# Fitting an antibody to a DUF7716 domain

An arginine stood at the end of a helix in the target, a DUF7716 domain-containing protein from Gammaproteobacteria, offering both a positive charge and a long stem to lean against. The binder was an antibody Fv. All structures and outcomes here were computed, so effects on binding are plausible estimates rather than measurements.

Target: MSFEIGKGISLKEHIQRCIRGDTHSEWMIFSGIDLTLDMLVFPVYLDVCDLYSDEYGEIEDQVLSQGDGYGNLLNEDQLLDIVNNLLSQRHNYTDKELEAALNYYSRYDTFIEL

Starting design: VH: QVQLVQSGAEVKKPGSSVKVSCKASGYYFRFFIINWVRQAPGQGLEWIGQIDPLDDETNYNAKFQGRVTITVDKSTTTAYMELSSLRSEDTAVYFCAGRHAALEDNALEYWGQGTTVTVSS VL: DIQMTQSPSSLSASVGDRVTITCKASQDISNYLAWYQQKPGKAPKFLIYYADRLQWGVPDRFSGSGSGTDFTLTISSLQPEDFATYFCQQALEVPLTFGQGTKLEIK

Predicted structure:
């Protein structure tokens, strides 16, 4: 089972690419406890097309171990869900509101309520 | 991920109206701004207008203001474009095209197959 | 309204050629420019956003460059399937406006 950690990009750019369907990565790996839109994140690509839930968790653990235990993961579906949830609450949300939503989700594994 | 499927070809007389549908399938349709763009035979692309399904806010090209109405039926995930007082120069292929509302630019990433509208006497 | 002017209007080239198409905006649009490919009887296909970013699935022989008012689409080694009409679009603001198109014909 193999994966590739891509070149770092800003979190804001990665989110825009995810919304557009332009990354085809499974996760982004990042470090730190506070998410900011200008921070560097690293897309993670899977080489295997067919995965069962058991294999997914094992690959996830392997990705985290290559980050020397400092990495955190959010997958692209989670990023899109966070954006869509925020958009449904505040049509013209700000960058600060997006950062708050991302941080809340990362900490509590659920959507912020504004 | 979004697929846009449009209604079939129409032949109309001058002075009448046409209503073209654009059915969307795929996740998160309600977050996509639906645009309408037309292309006369042998010509370029001309933007008609757009609608945001979240608040039904519309923006129309001034050229079509007063003749065009863009609507969305959220229960059927279908957008509509109605053009009235048709003239022969309205003969064109009409496309619907979508973009996610959270994108910072207005590039049109998803396109319907087009609907040919012919206006002739 | 922002006017978009493409050149050339048509272009003939051979397989393997490097092809360049230009697009000029009537005012500064930063990097808010998109490129589309359209084959006869088909809808436009989304190629490039933000002037230089390739959409997923677009072959890497396509590239975009420019900012402000002057933009370029380049095909580095023309293939038979690249025969099409190409449009630029300013993506900064409504009303959205397109260049008049460049028809690329293969010799």

Numbering runs sequentially along each chain. Binder residues are marked heavy or light; the others belong to the target.

That arginine, Arg20, shared its helix with Lys12, Glu13, Gln16, Arg17 and Ile19, followed by a loop bearing Asp22 and His24. Another helix presented Asn84, Leu87 and Ser88, with His91 just beyond. Each step applied several substitutions to the incumbent, the best design so far.

## Step 1

With heavy aspartate 55 to phenylalanine, heavy glutamate 104 to tryptophan and light tyrosine 49 to leucine, the binder was predicted to bind less readily. In CDR-H3, heavy Trp104 still touched Lys12 and Gln16 but could not form the glutamate's salt bridge to Lys12. In the framework, light Leu49 lost the tyrosine's hydrogen bond to Asp22. These losses may have outweighed heavy Phe55 settling against His91 and a new bridge from heavy Glu109 to Arg20.

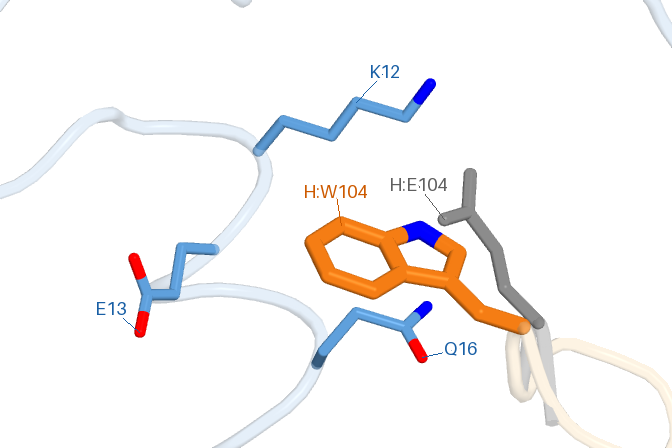
Heavy glutamate 104 to tryptophan, with the old side chain gray, the new one orange, and target Lys12, Glu13 and Gln16 blue. Each close-up shows one of several predicted models, with close polar atoms joined by dashes; the text counts only contacts that most of the models share.

## Step 2

The variant with heavy phenylalanine 31 to tyrosine, heavy aspartate 55 to asparagine and heavy glutamate 109 to aspartate showed better predicted binding and became the incumbent. Heavy Tyr31 in CDR-H1 stayed against Asn84 and Leu87, while heavy Asn55 in CDR-H2 drew closer to His91. Heavy Asp109 added a salt bridge to Arg20, a plausible but unisolated source of the gain.

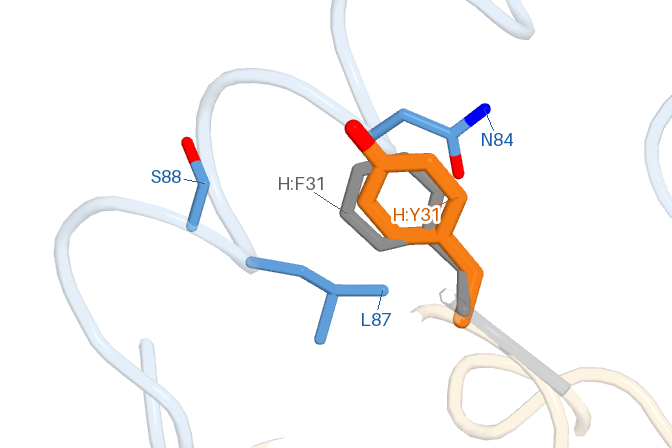
Heavy phenylalanine 31 to tyrosine, with Asn84, Leu87 and Ser88.

## Step 3

Next came light leucine 54 to tryptophan and light glutamine 55 to leucine, both in CDR-L2; modelled binding was stronger than the incumbent's, and both were kept. Light Leu55 traded a hydrogen bond to the Arg20 backbone for close contact with Arg20 and Asp22. Light position 54 only grazed Asp22 before and after, making the new leucine the likelier contributor.

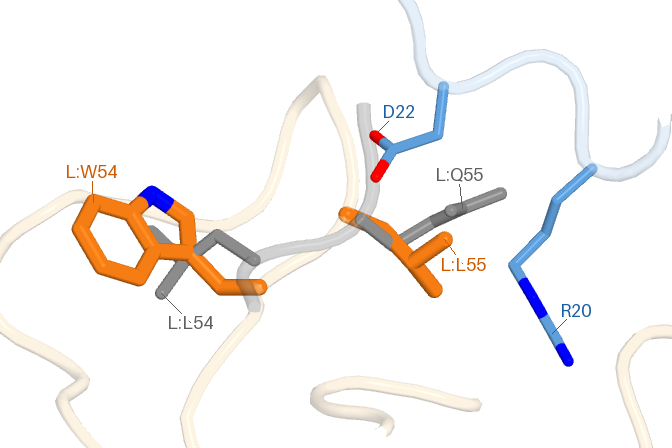
Light glutamine 55 to leucine and light leucine 54 to tryptophan, with Arg20 and Asp22.

## Step 4

Heavy asparagine 55 to serine, heavy leucine 103 to arginine and light leucine 55 to phenylalanine signalled a large possible loss of affinity. The complex could not be modelled reliably, leaving no new contacts to read. Heavy Leu103 in CDR-H3 had rested on Ile19 and Arg20, so an arginine there may have put charge against both a hydrophobic surface and a like charge.

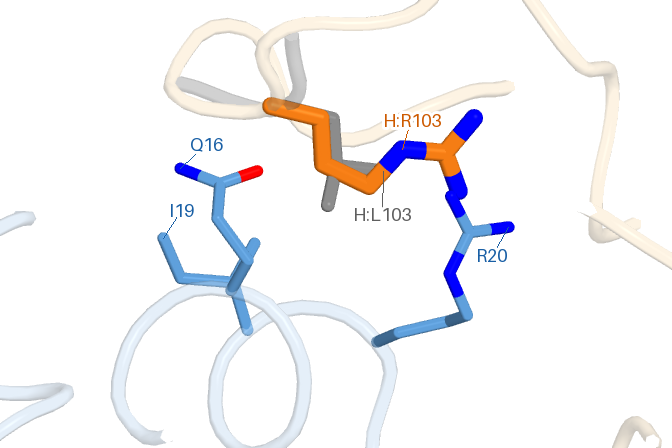
Heavy leucine 103 to arginine, with Gln16, Ile19 and Arg20.

## Step 5

After heavy tyrosine 28 to phenylalanine, heavy aspartate 105 to asparagine and light arginine 53 to methionine, the binder was expected to bind far less readily. Heavy Asn105 lost the salt bridge to Arg20, and light Met53 lost the arginine's salt bridge and hydrogen bond with Asp22. Heavy Phe28 reached Leu80, but heavy Asp52 and Asn55 slipped from His91. Neutralizing well-paired charges probably hurt.

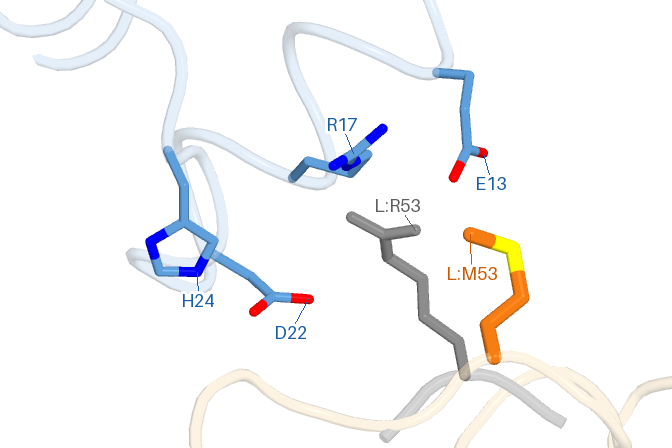
Light arginine 53 to methionine, with Glu13, Arg17, Asp22 and His24.

## Step 6

The variant with heavy tyrosine 28 to aspartate, heavy alanine 107 to serine and light tryptophan 54 back to leucine showed better computed binding and became the incumbent. Heavy position 28 lost its faint touch on Asn84, heavy 107 still only brushed Arg20, and light 54 only brushed Asp22. Light Leu55 even eased away from Arg20. The contacts did not explain this gain.

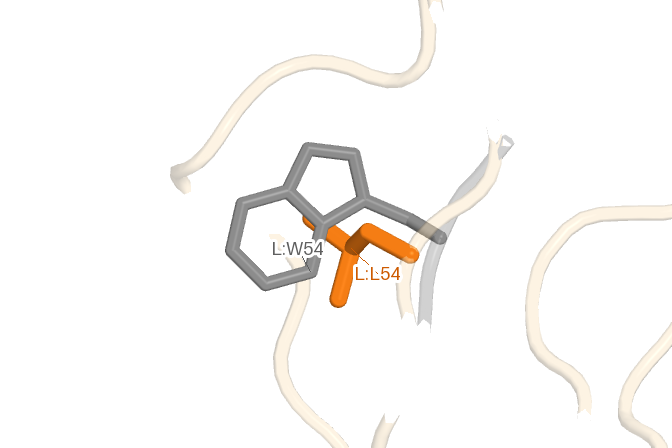
Light tryptophan 54 to leucine, with no target residue near enough to draw.

## Step 7

For heavy tyrosine 31 to histidine, heavy leucine 54 to phenylalanine and heavy leucine 103 to isoleucine, predicted binding was far weaker than the incumbent's. Heavy His31 added hydrogen bonds to Asn84 and Ser88. However, heavy Phe54 exchanged Leu87 for Ser88, and heavy Ile103 no longer lay against Gln16. The fit of the leucines may have mattered more than extra hydrogen bonds.

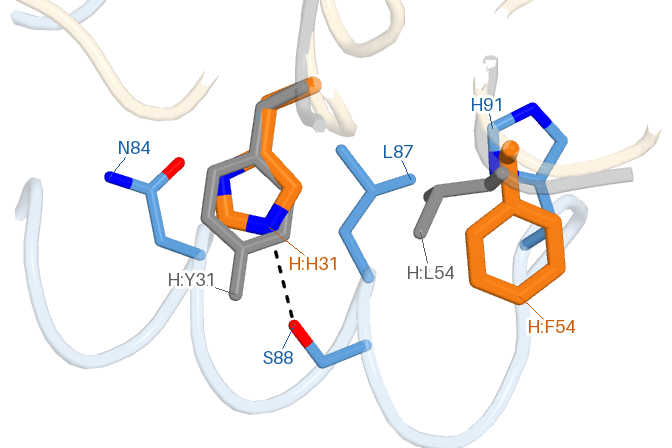
Heavy tyrosine 31 to histidine and heavy leucine 54 to phenylalanine, with Asn84, Leu87, Ser88 and His91.

## Step 8

Heavy glutamate 104 to aspartate, heavy aspartate 109 to asparagine and light tryptophan 56 to aspartate pointed to a possible loss of affinity. The shorter heavy Asp104 no longer bridged to Lys12, and neutral heavy Asn109 swapped its Arg20 salt bridge for a hydrogen bond to that residue's backbone. New hydrogen bonds from light Asp56 to His24 and heavy Ser107 to Arg20 apparently did not compensate.

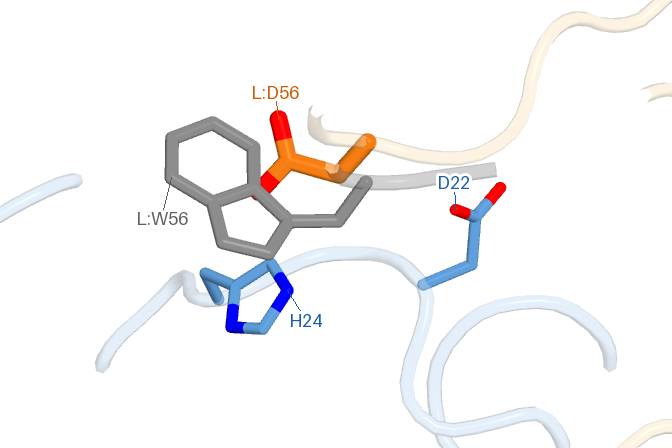
Light tryptophan 56 to aspartate, with Asp22 and His24.

## Step 9

With heavy leucine 103 to valine, light tyrosine 49 to glutamate and light leucine 54 to arginine, the binder was modelled as binding less readily. Heavy Val103 lost contact with Gln16, and light Arg54 remained peripheral. Light Glu49 bridged to Arg20 but replaced a hydrogen bond to Asp22 with a nearby like charge, which may have offset the attraction.

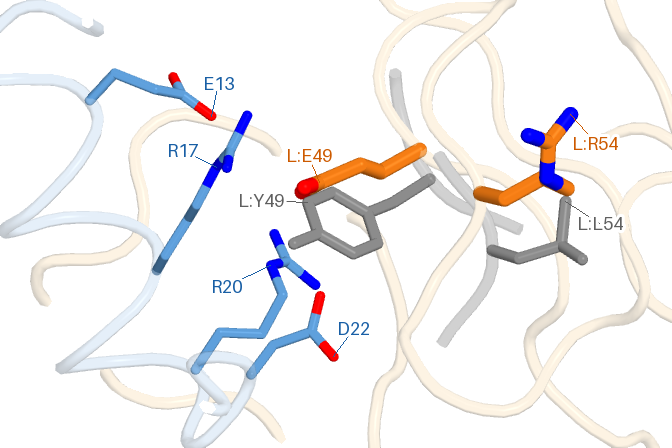
Light tyrosine 49 to glutamate and light leucine 54 to arginine, with Glu13, Arg17, Arg20 and Asp22.

## Step 10

The variant with heavy alanine 102 to methionine, heavy tyrosine 110 to histidine and light tyrosine 49 to phenylalanine showed much poorer predicted binding. Heavy Met102 reached Val83 and Tyr93, but the backbone hydrogen bonds from heavy 102 and 104 to Gln16 vanished, suggesting that its bulk displaced CDR-H3. Light Phe49, lacking a hydroxyl, lost the bond to Asp22. Heavy position 110 stayed marginal.

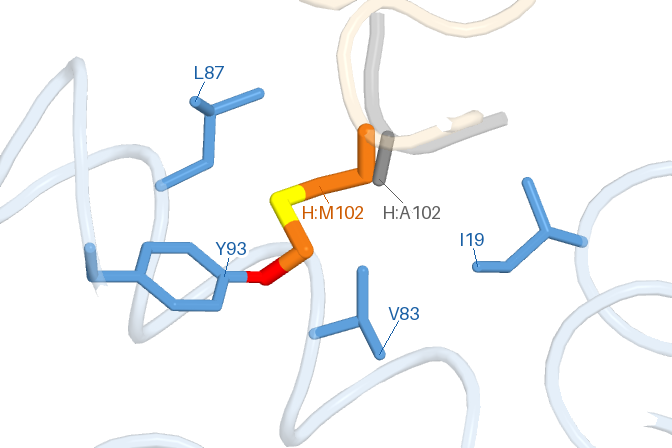
Heavy alanine 102 to methionine, with Ile19, Val83, Leu87 and Tyr93.

## Step 11

For heavy tyrosine 31 to glycine, heavy aspartate 52 to isoleucine and light tyrosine 50 to phenylalanine, computed binding fell far below the incumbent's. Glycine removed the ring that had covered Asn84 and Leu87, the likeliest cost. Heavy 52 and light 50 gave up only faint contacts, with His91 and Gln16 respectively.

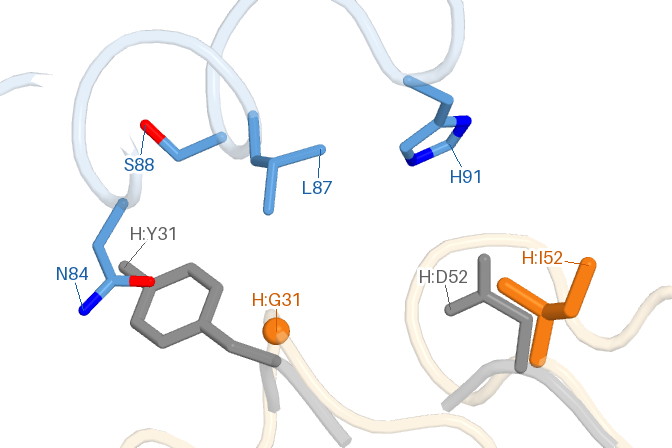
Heavy tyrosine 31 to glycine and heavy aspartate 52 to isoleucine, with Asn84, Leu87, Ser88 and His91.

## Step 12

Heavy asparagine 55 to histidine, light tyrosine 49 to lysine and light leucine 55 to lysine signalled a large predicted loss of affinity. Light Lys49 abandoned Asp22 and put positive charge beside Arg20, while light Lys55 made no lasting contact. Heavy Asp105 and Asp109 both lost their bridges to Arg20, suggesting disruption that a new hydrogen bond from heavy His55 to the Leu87 backbone could not repay.

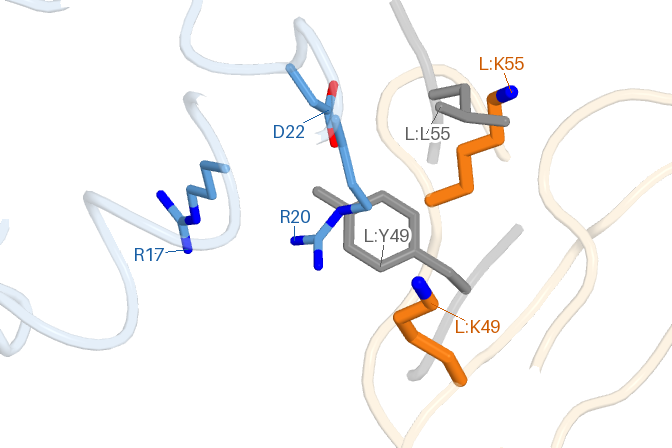
Light tyrosine 49 to lysine and light leucine 55 to lysine, with Arg17, Arg20 and Asp22.

## Step 13

After heavy tyrosine 31 back to phenylalanine, heavy histidine 100 to asparagine and heavy asparagine 106 to glycine, the binder was expected to bind far less readily. Heavy Asn100 kept the contact with Ile19 but lost the histidine's hydrogen bond to Asn84, a possibly important link between the helices. Heavy Phe31 still covered Asn84 and Leu87, although heavy Leu54 left Leu87. Heavy 106 stayed off the target, but glycine may have loosened the loop.

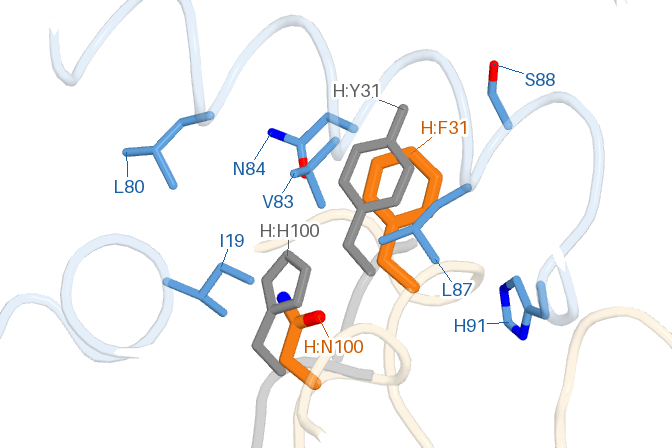
Heavy tyrosine 31 to phenylalanine and heavy histidine 100 to asparagine, with Ile19, Asn84, Leu87 and Ser88.

## Step 14

The variant with heavy leucine 54 to valine, heavy leucine 103 to alanine and light arginine 53 to alanine showed much poorer modelled binding. Each shorter side chain gave something up, so the cost was probably shared. Heavy Val54 missed Leu87, heavy Ala103 only skimmed Gln16, Ile19 and Arg20, and light Ala53 lost the salt bridge that the incumbent's arginine made with Glu13.

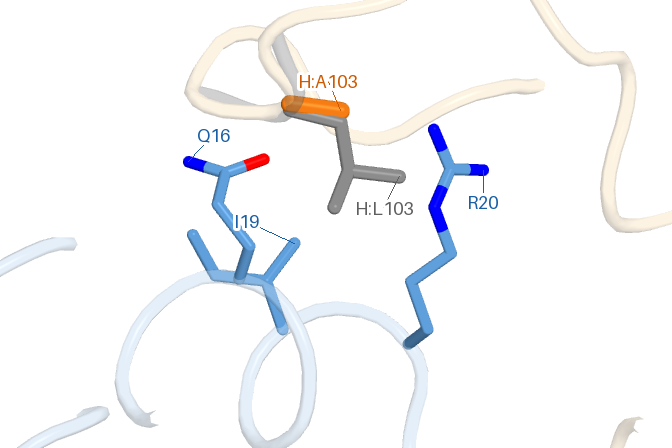
Heavy leucine 103 to alanine, with Gln16, Ile19 and Arg20.

## Step 15

For heavy histidine 100 to arginine and heavy leucine 103 to asparagine, predicted binding was far weaker than the incumbent's. Heavy Arg100 bonded to the Ile19 backbone instead of Asn84, and polar heavy Asn103 lost Gln16. The backbone hydrogen bonds from heavy Ala102 and Glu104 to Gln16 also disappeared, suggesting that CDR-H3 had shifted out of its seat.

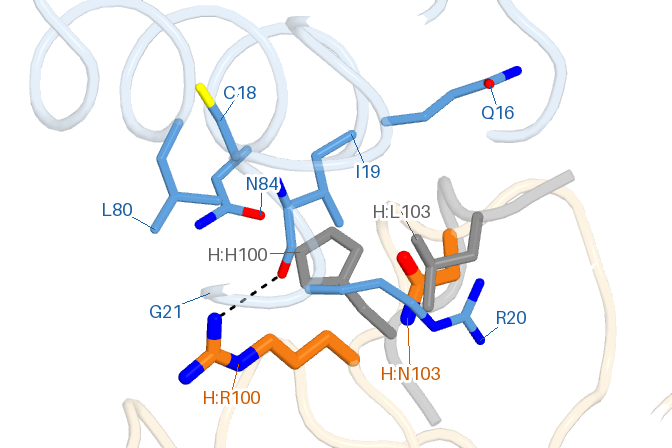
Heavy histidine 100 to arginine and heavy leucine 103 to asparagine, with Gln16, Ile19, Arg20 and Asn84.

## What the predictions favored

The best design came from step 6, with a confidently modelled interface and far better predicted binding than the start. It carried heavy Asp28, Tyr31, Asn55, Ser107 and Asp109, and light Leu55.

Final design: VH: QVQLVQSGAEVKKPGSSVKVSCKASGYDFRYFIINWVRQAPGQGLEWIGQIDPLNDETNYNAKFQGRVTITVDKSTTTAYMELSSLRSEDTAVYFCAGRHAALEDNSLDYWGQGTTVTVSS VL: DIQMTQSPSSLSASVGDRVTITCKASQDISNYLAWYQQKPGKAPKFLIYYADRLLWGVPDRFSGSGSGTDFTLTISSLQPEDFATYFCQQALEVPLTFGQGTKLEIK

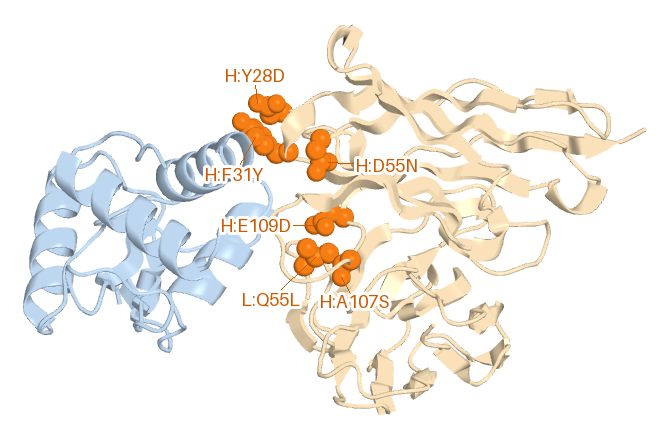
The final complex, with the target pale blue, the binder pale orange and side chains that differ from the start as orange spheres.

Because substitutions came in groups, each preference is an inference. The predictions favored a CDR-H3 fitted closely to the Arg20 helix: a small residue at heavy 102, leucine at heavy 103 across Gln16, Ile19 and Arg20, and histidine at heavy 100 linking Ile19 to Asn84. They favored paired charges around it, with heavy Asp105 and Asp109 at Arg20, heavy Glu104 reaching Lys12, and light Arg53 near Glu13 or Asp22.

Light Tyr49 suited the site by resting on Arg20 while hydrogen bonding to Asp22, with light Trp56 against His24. The other helix favored an aromatic ring at heavy 31 over Asn84 and Leu87, and leucine at heavy 54 spanning Leu87 and His91.

The changes to avoid, by these predictions, were positive charge beside Arg20, neutralizing or shortening the salt-bridge partners, replacing light Tyr49 or either heavy-chain leucine at the interface, and unseating the CDR-H3 backbone from Gln16.